# A nanobody interface on a YchJ-like protein

## The covered surface

The binder covers a surface where the target's N-terminal loop, parts of its helices and an adjoining stretch of strand and loop come together. The target is a YchJ-like middle NTF2-like domain-containing protein from Endozoicomonas, possibly one domain of it, and the binder is a 122-residue nanobody. All structures and binding effects here are model predictions, not experimental findings.

Target sequence: MPEKTECPCGSGEEYASCCGQYHSGQAAPTAEALMRSRFSAYYLKNTDYLIATTWTRQIDGIDKAGIHKRADTTQWTRLDIVSTEAGTPSDTKGKVEFKAWFLNPATGQEEAHHERSDFIKEQGQWYFIYPDVPAKLPGRNDPCLCGSGKKYKKCCG

Starting nanobody: QVQLQESGGGSVQAGGSLKLSCAASGRTSSILLMGWFRQAPGQDREFVATILLTGTPAYADSVKGRFTISRDNAKNTGYLQMNSLKPEDTAVYYCAAKGPGRYGSPEGQWYWGQGTQVTVSS

Predicted complex (target, then binder):
Amino acid sequence: MPEKTECPCGSGEEYASCCGQYHSGQAAPTAEALMRSRFSAYYLKNTDYLIATTWTRQIDGIDKAGIHKRADTTQWTRLDIVSTEAGTPSDTKGKVEFKAWFLNPATGQEEAHHERSDFIKEQGQWYFIYPDVPAKLPGRNDPCLCGSGKKYKKCCG
Amino acid sequence: QVQLQESGGGSVQAGGSLKLSCAASGRTSSILLMGWFRQAPGQDREFVATILLTGTPAYADSVKGRFTISRDNAKNTGYLQMNSLKPEDTAVYYCAAKGPGRYGSPEGQWYWGQGTQVTVSS
């Protein structure tokens, strides 16, 4: 990235002081910040970031090749954040409604990918949740799904 | 405020080549996407090619394999190499550029050049 390039996420800030912080290792403080940083990652072909910010229970089920192809081929034009529900620094869950716009080369028109997506914070880090990807069940010694803090085998397993 | 100036248009025989250039000036730090659209008489403006700041291109089906888009970010200049030109490529070619949308803006801003004529004779 040229040093003074505006952030692709549309915040009005320079990339380095906006999404670039999160791409360099700072935890996104909100679900919205994570969503903006993931859009910028698609724009910049930073697919490692996209995979790393996917909910940990879905990593083995996501279409990683599809993520790479989308980043490699899509002509992203802008991101609109339509609304948020929770997802603040004090929350552990959040929703972000957004429109990710792109130029469709078959029609020559801008089109929006419009979603209302779920986010979860685990161990101080926000993650994106794919709606149609099954979550891996915990291993026997992993924390239980119910949030009890007990190992899965000793709780709901 | 971004200004776009096209150059490199002209007349060529079918099968020939031309290279268009688009020099951007002004607030160029806001340019994330550059591209080319064209308009033939009596027709709507149609997409030709775009390229992201990262170099990722896209092309209309009608020009794939014949046209190559590129950009030099240090010079804030985009290029369209047009090979194997056909009479149906005859049009005014417009450079276009787009930045990210601004907070509170329903649409991102597109900037347009004045256009450069390309004429392909049979």

Numbering runs sequentially along each chain, without an antibody scheme. Every swap is in the binder, and each variant is built on and compared with the baseline, the best design up to that point.

## The CDR1 edge and neighbouring CDR2

The first swap is Arg27→Lys in CDR1, and the resulting binder is predicted to be about as tight as the baseline. Both side chains form a salt bridge with target Glu6, so either positive group seems adequate. Arg27 stays.

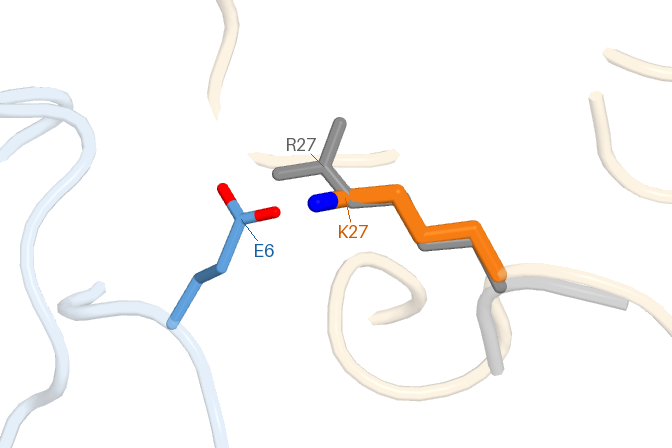
Arg27→Lys beside target Glu6, with the old side chain gray, the new one orange and target residues blue. In every panel, a dashed line is a polar contact in that particular model; the text follows the consensus of the predictions, so the two can differ.

The variant combining Ser29→Asn and Leu33→Ile in CDR1 with Leu53→Val and Pro57→Asp in CDR2 performs far worse in prediction and is dropped. In the baseline, Ser29 hydrogen-bonds backbone to backbone with target Glu6, Leu53 rests against target Met1, Thr5 and Tyr43, and the other two only graze the surface. The shorter valine may cover less of that patch, but the variant has no reliable placement and no swap can be singled out.

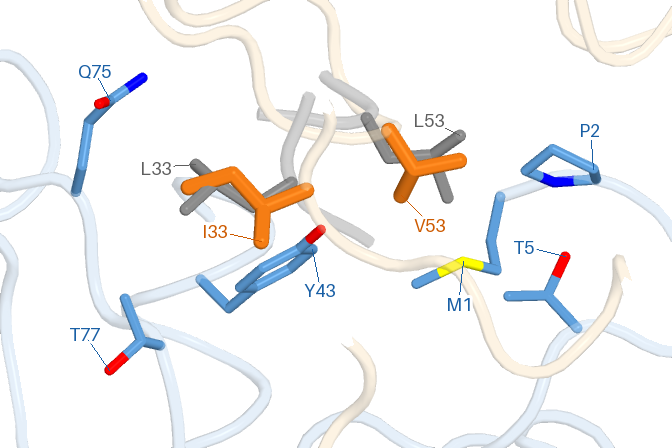
Leu53→Val and Leu33→Ile with target Met1, Pro2, Thr5, Tyr43, Gln75 and Thr77.

## CDR3 and the target strands

Relative to the baseline, Glu107→Tyr in CDR3 is expected to bind worse and is not kept. The glutamate only brushes target Arg78, and the tyrosine variant cannot be placed with confidence. Losing a negative charge near that arginine may matter, although so faint a contact explains little.

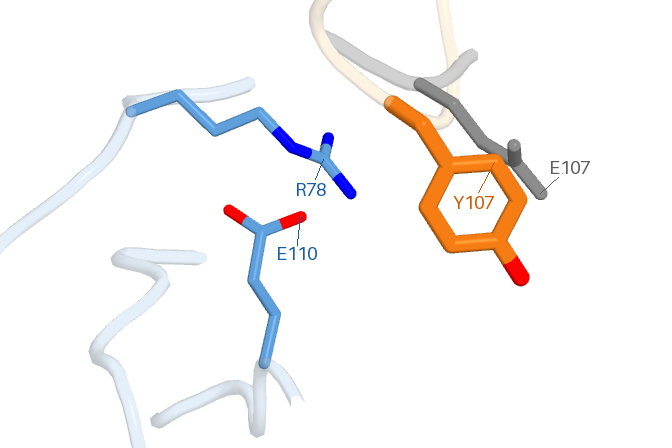
Glu107→Tyr with target Arg78 and Glu110.

With Lys98→Arg and Tyr103→Trp, both in CDR3, the modelled binder associates more readily and becomes the baseline. Like the lysine, Arg98 lies against target Thr77 and near the like charge of target Arg78, but its longer, forked side chain adds a salt bridge to target Glu110. Trp103 loses the tyrosine's backbone hydrogen bond to target Gly10, while binder Pro100 and Pro106 lose contact with target Pro8 and Arg78, respectively. The salt bridge is a plausible source of the gain, though neither swap is tested alone.

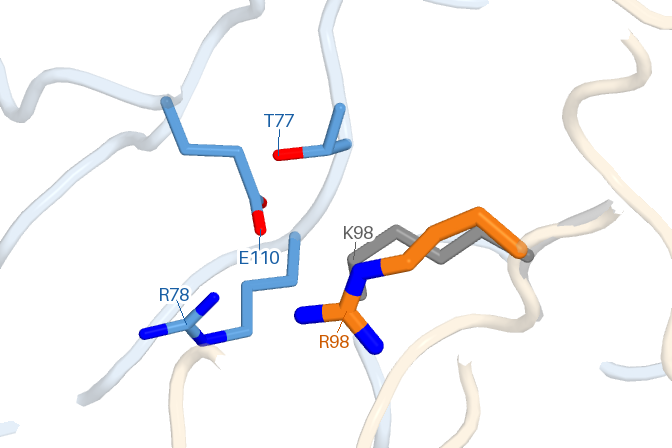
Lys98→Arg with target Thr77, Arg78 and Glu110.

If Leu52→Ile in CDR2 is made along with Arg98→Gln, Gly101→Glu and Gly104→Asp in CDR3, predicted binding is far worse, and the baseline stands. No dependable complex emerges. Glutamine cannot keep the salt bridge to target Glu110, and isoleucine reshapes a side chain that sits against target Tyr43 and Gln75. The glycines make little or no contact but may give the loop needed flexibility. Any of these changes could contribute.

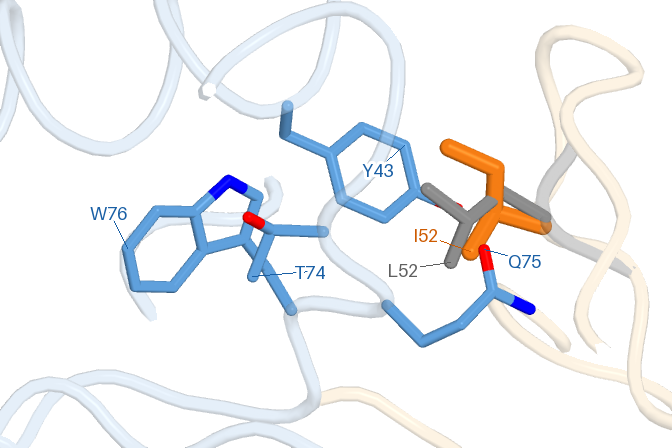
Leu52→Ile, overlaid on the baseline pose, with target Tyr43, Thr74, Gln75 and Trp76.

## Around target Gln75 and Tyr43

The next swap, Ala58→Gly in CDR2, gives a binder predicted to be looser, so alanine remains. Its methyl group meets target Gln75 and Pro105, whereas glycine only skims Gln75. Binder Phe47 also loses contact with target Leu103, and binder Trp110 its hydrogen bond to target Glu110, suggesting that the methyl helps seat the surrounding residues.

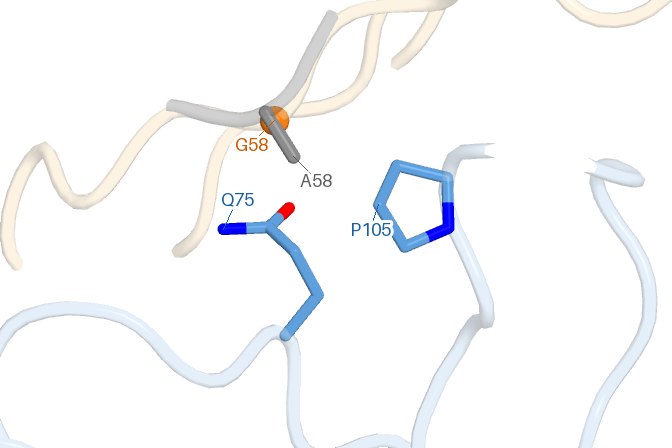
Ala58→Gly with target Gln75 and Pro105.

Against the target, the CDR2 variant Thr50→Ser performs better in prediction and becomes the baseline. Serine keeps a hydrogen bond to target Gln75 but gives up threonine's backbone hydrogen bond to that residue and its packing against target Leu103. Lost contacts do not explain a gain; perhaps the hydroxyl fits more easily without a neighbouring methyl.

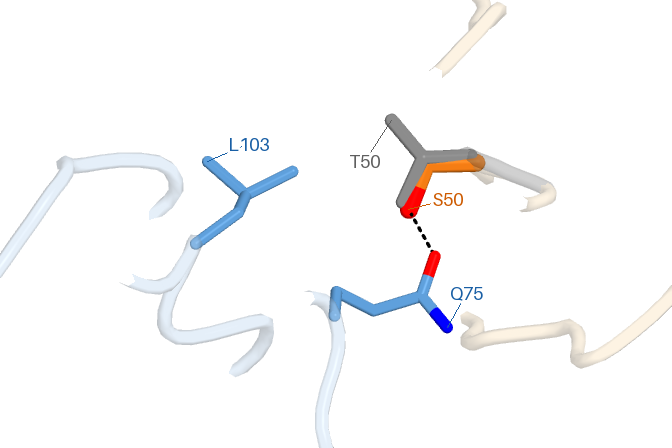
Thr50→Ser with target Gln75 and Leu103.

Leu32→Thr in CDR1 is computed to bind far worse than the baseline and is discarded. The leucine nestles against target Pro8 and Tyr43, with a backbone hydrogen bond to the latter. The variant has no trustworthy pose, and a short polar side chain probably cannot replace leucine's nonpolar contact with those rings.

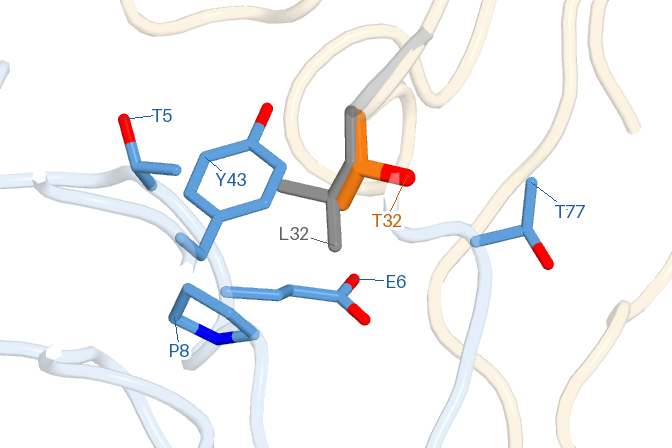
Leu32→Thr, overlaid on the baseline pose, with target Thr5, Glu6, Pro8, Tyr43 and Thr77.

With Tyr59→Asn in CDR2, the modelled binder associates about as readily as before. Either residue only grazes target Pro105, so the aromatic ring appears to add little. Tyr59 is retained.

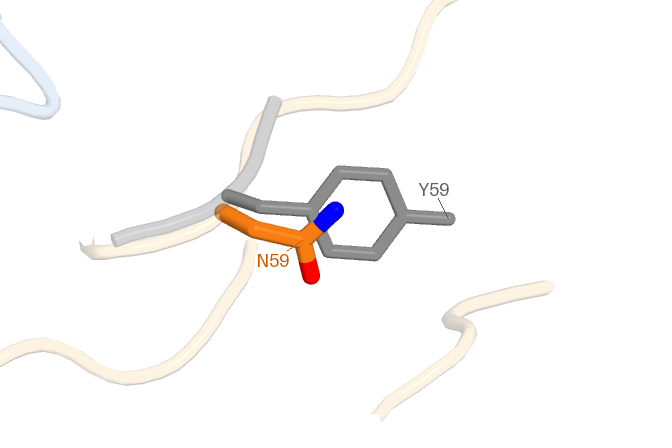
Tyr59→Asn, with no target residue close enough to be drawn.

If Ser50→Lys and Ala58→Gly are made together in CDR2, the binder is expected to bind far worse, and both are set aside. No credible pose is found. Gly58 is already unfavorable alone, and the larger loss here suggests that a long, charged lysine also fits poorly where serine hydrogen-bonds to target Gln75.

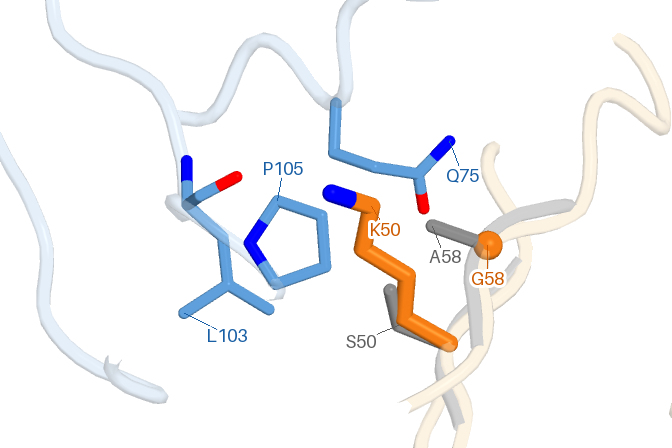
Ser50→Lys and Ala58→Gly, overlaid on the baseline pose, with target Gln75, Leu103 and Pro105.

## Across the three loops

Combining Ser30→Lys and Leu33→Phe in CDR1 with Ser50→Thr and Thr56→Gln in CDR2 yields a binder predicted to be far looser, and the baseline holds. Yet contacts appear: Lys30 forms a salt bridge with target Glu6, Phe33 leans on target Thr77, and Thr50 regains target Leu103. Gln56 trades a hydrogen bond to target Lys45 for packing there and a hydrogen bond to the backbone of target Asp72.

Elsewhere, binder Thr54, Ala58 and Trp110 lose their contacts with target Tyr43, Pro105 and Glu110, respectively. The larger side chains may shift the whole fit, and Thr50 reverses an earlier gain, but their shares cannot be separated.

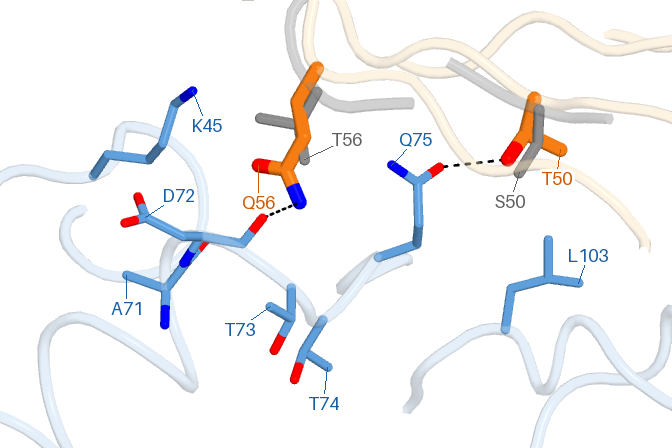
Thr56→Gln and Ser50→Thr with target Lys45, Ala71, Asp72, Thr73, Thr74, Gln75 and Leu103.

The variant carrying Leu53→Ile and Pro57→Ala in CDR2 with Gly101→Ala and Trp103→Ser in CDR3 performs better in prediction and becomes the baseline. Ile53 keeps the packing and backbone hydrogen bond with target Tyr43, while exchanging target Met1 and Thr5 for Pro2. Ala57, like the proline, only brushes target Gln75; Ala101 comes within light reach of target Gly10, Arg78 and Asp80; and Ser103, like the tryptophan, has no lasting contact.

Binder Ile51 gains a backbone hydrogen bond to target Gln75, while binder Thr54 leaves target Tyr43. CDR2 may settle more favorably, but the credit belongs to the set.

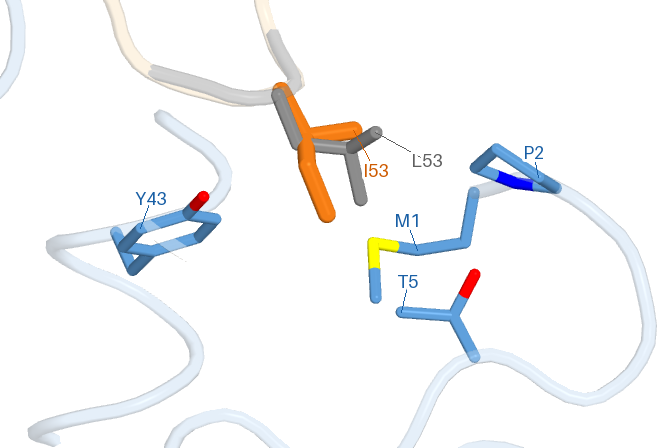
Leu53→Ile with target Met1, Pro2, Thr5 and Tyr43.

Relative to the baseline, the CDR2 pair Ser50→Gly and Tyr59→His is expected to bind far worse and is dropped. Glycine has no hydroxyl to hydrogen-bond with target Gln75, and His59 loses a faint contact with target Pro105. Nearby packing rearranges, with binder Leu33 leaving target Leu103 and meeting Thr77. Since position 59 tolerates asparagine, the missing hydroxyl is the likelier cause, though it is not isolated.

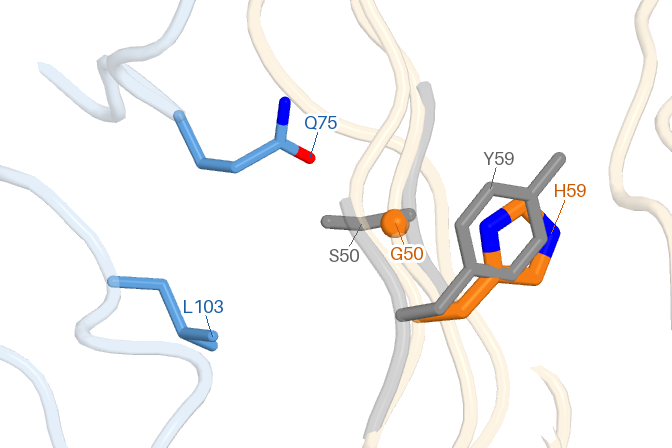
Ser50→Gly and Tyr59→His with target Gln75 and Leu103.

With Arg27→Leu, Ser29→Glu, Ser30→Gly and Leu33→Phe, all in CDR1, the modelled binder associates far less readily and is not kept. Its position on the target is uncertain. Leu27 cannot form the salt bridge to target Glu6, and Glu29 puts a negative charge where serine hydrogen-bonds to that same glutamate. Ser30 has little contact to lose, but Phe33 may crowd leucine's place against target Gln75 and Leu103. These possible causes remain entangled.

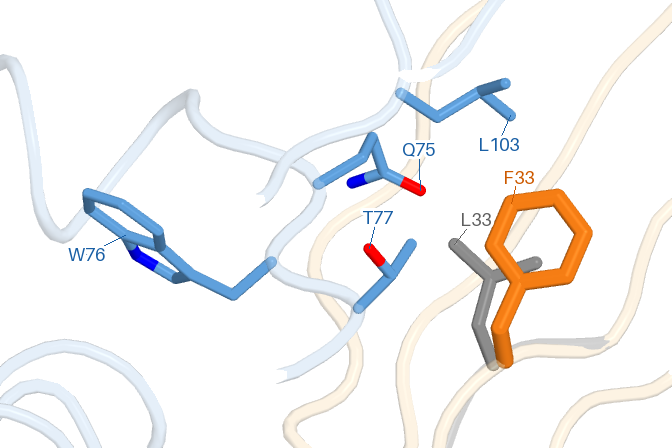
Leu33→Phe, overlaid on the baseline pose, with target Gln75, Trp76, Thr77 and Leu103.

If Leu52→Trp is made in CDR2, predicted binding is far worse, so leucine stays. It fits against target Tyr43 and Gln75, whereas the variant finds no convincing pose. The site probably depends on leucine's shape, which a broad, rigid indole cannot match.

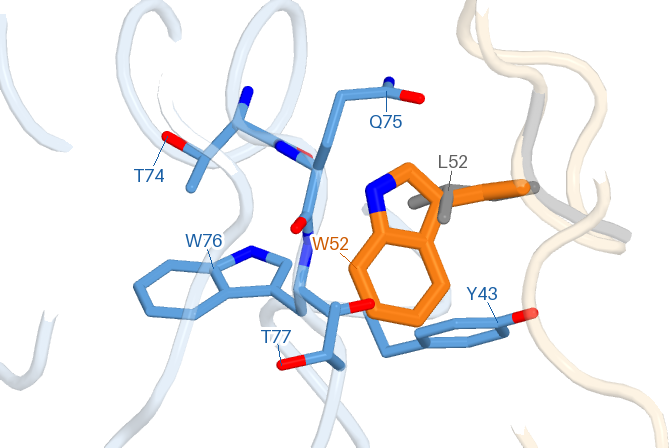
Leu52→Trp, overlaid on the baseline pose, with target Tyr43, Thr74, Gln75, Trp76 and Thr77.

## The interface as a whole

The best design carries Thr50→Ser, Leu53→Ile, Pro57→Ala, Lys98→Arg, Gly101→Ala and Tyr103→Ser. It is predicted to bind far better than the starting nanobody, with a confidently modelled interface.

Final nanobody: QVQLQESGGGSVQAGGSLKLSCAASGRTSSILLMGWFRQAPGQDREFVASILITGTAAYADSVKGRFTISRDNAKNTGYLQMNSLKPEDTAVYYCAARGPARSGSPEGQWYWGQGTQVTVSS

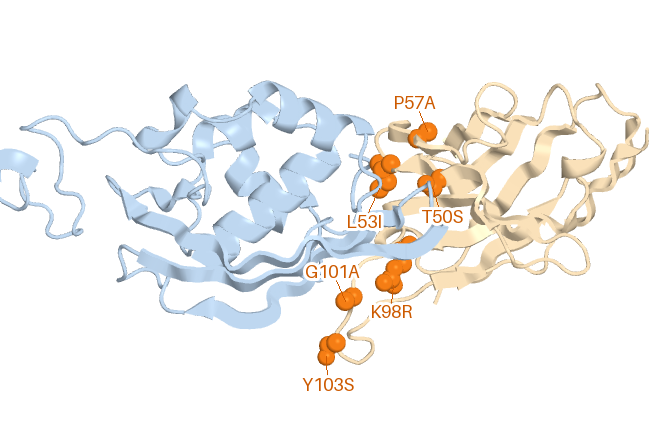
The final complex, with the target pale blue, the binder pale orange and side chains that differ from the start as orange spheres.

The predictions favor aliphatic side chains around target Tyr43: leucine at binder positions 32 and 52 and, as part of a combined change, isoleucine at 53. Near target Gln75, they favor a small hydroxyl at binder position 50 and alanine's methyl at 58, alongside backbone hydrogen bonds from binder Ile51 and Thr56. Binder Leu33 and framework Phe47 cover target Leu103.

At the edges, the favored designs offer arginine or lysine at binder position 27 for target Glu6, arginine at 98 for target Glu110, and glutamate at 107 near target Arg78. Binder positions 59 and 103 appear more permissive. The predictions argue against threonine at 32, tryptophan at 52, glycine at 58 and tyrosine at 107 and, less directly, against lysine or glycine at 50 and phenylalanine at 33.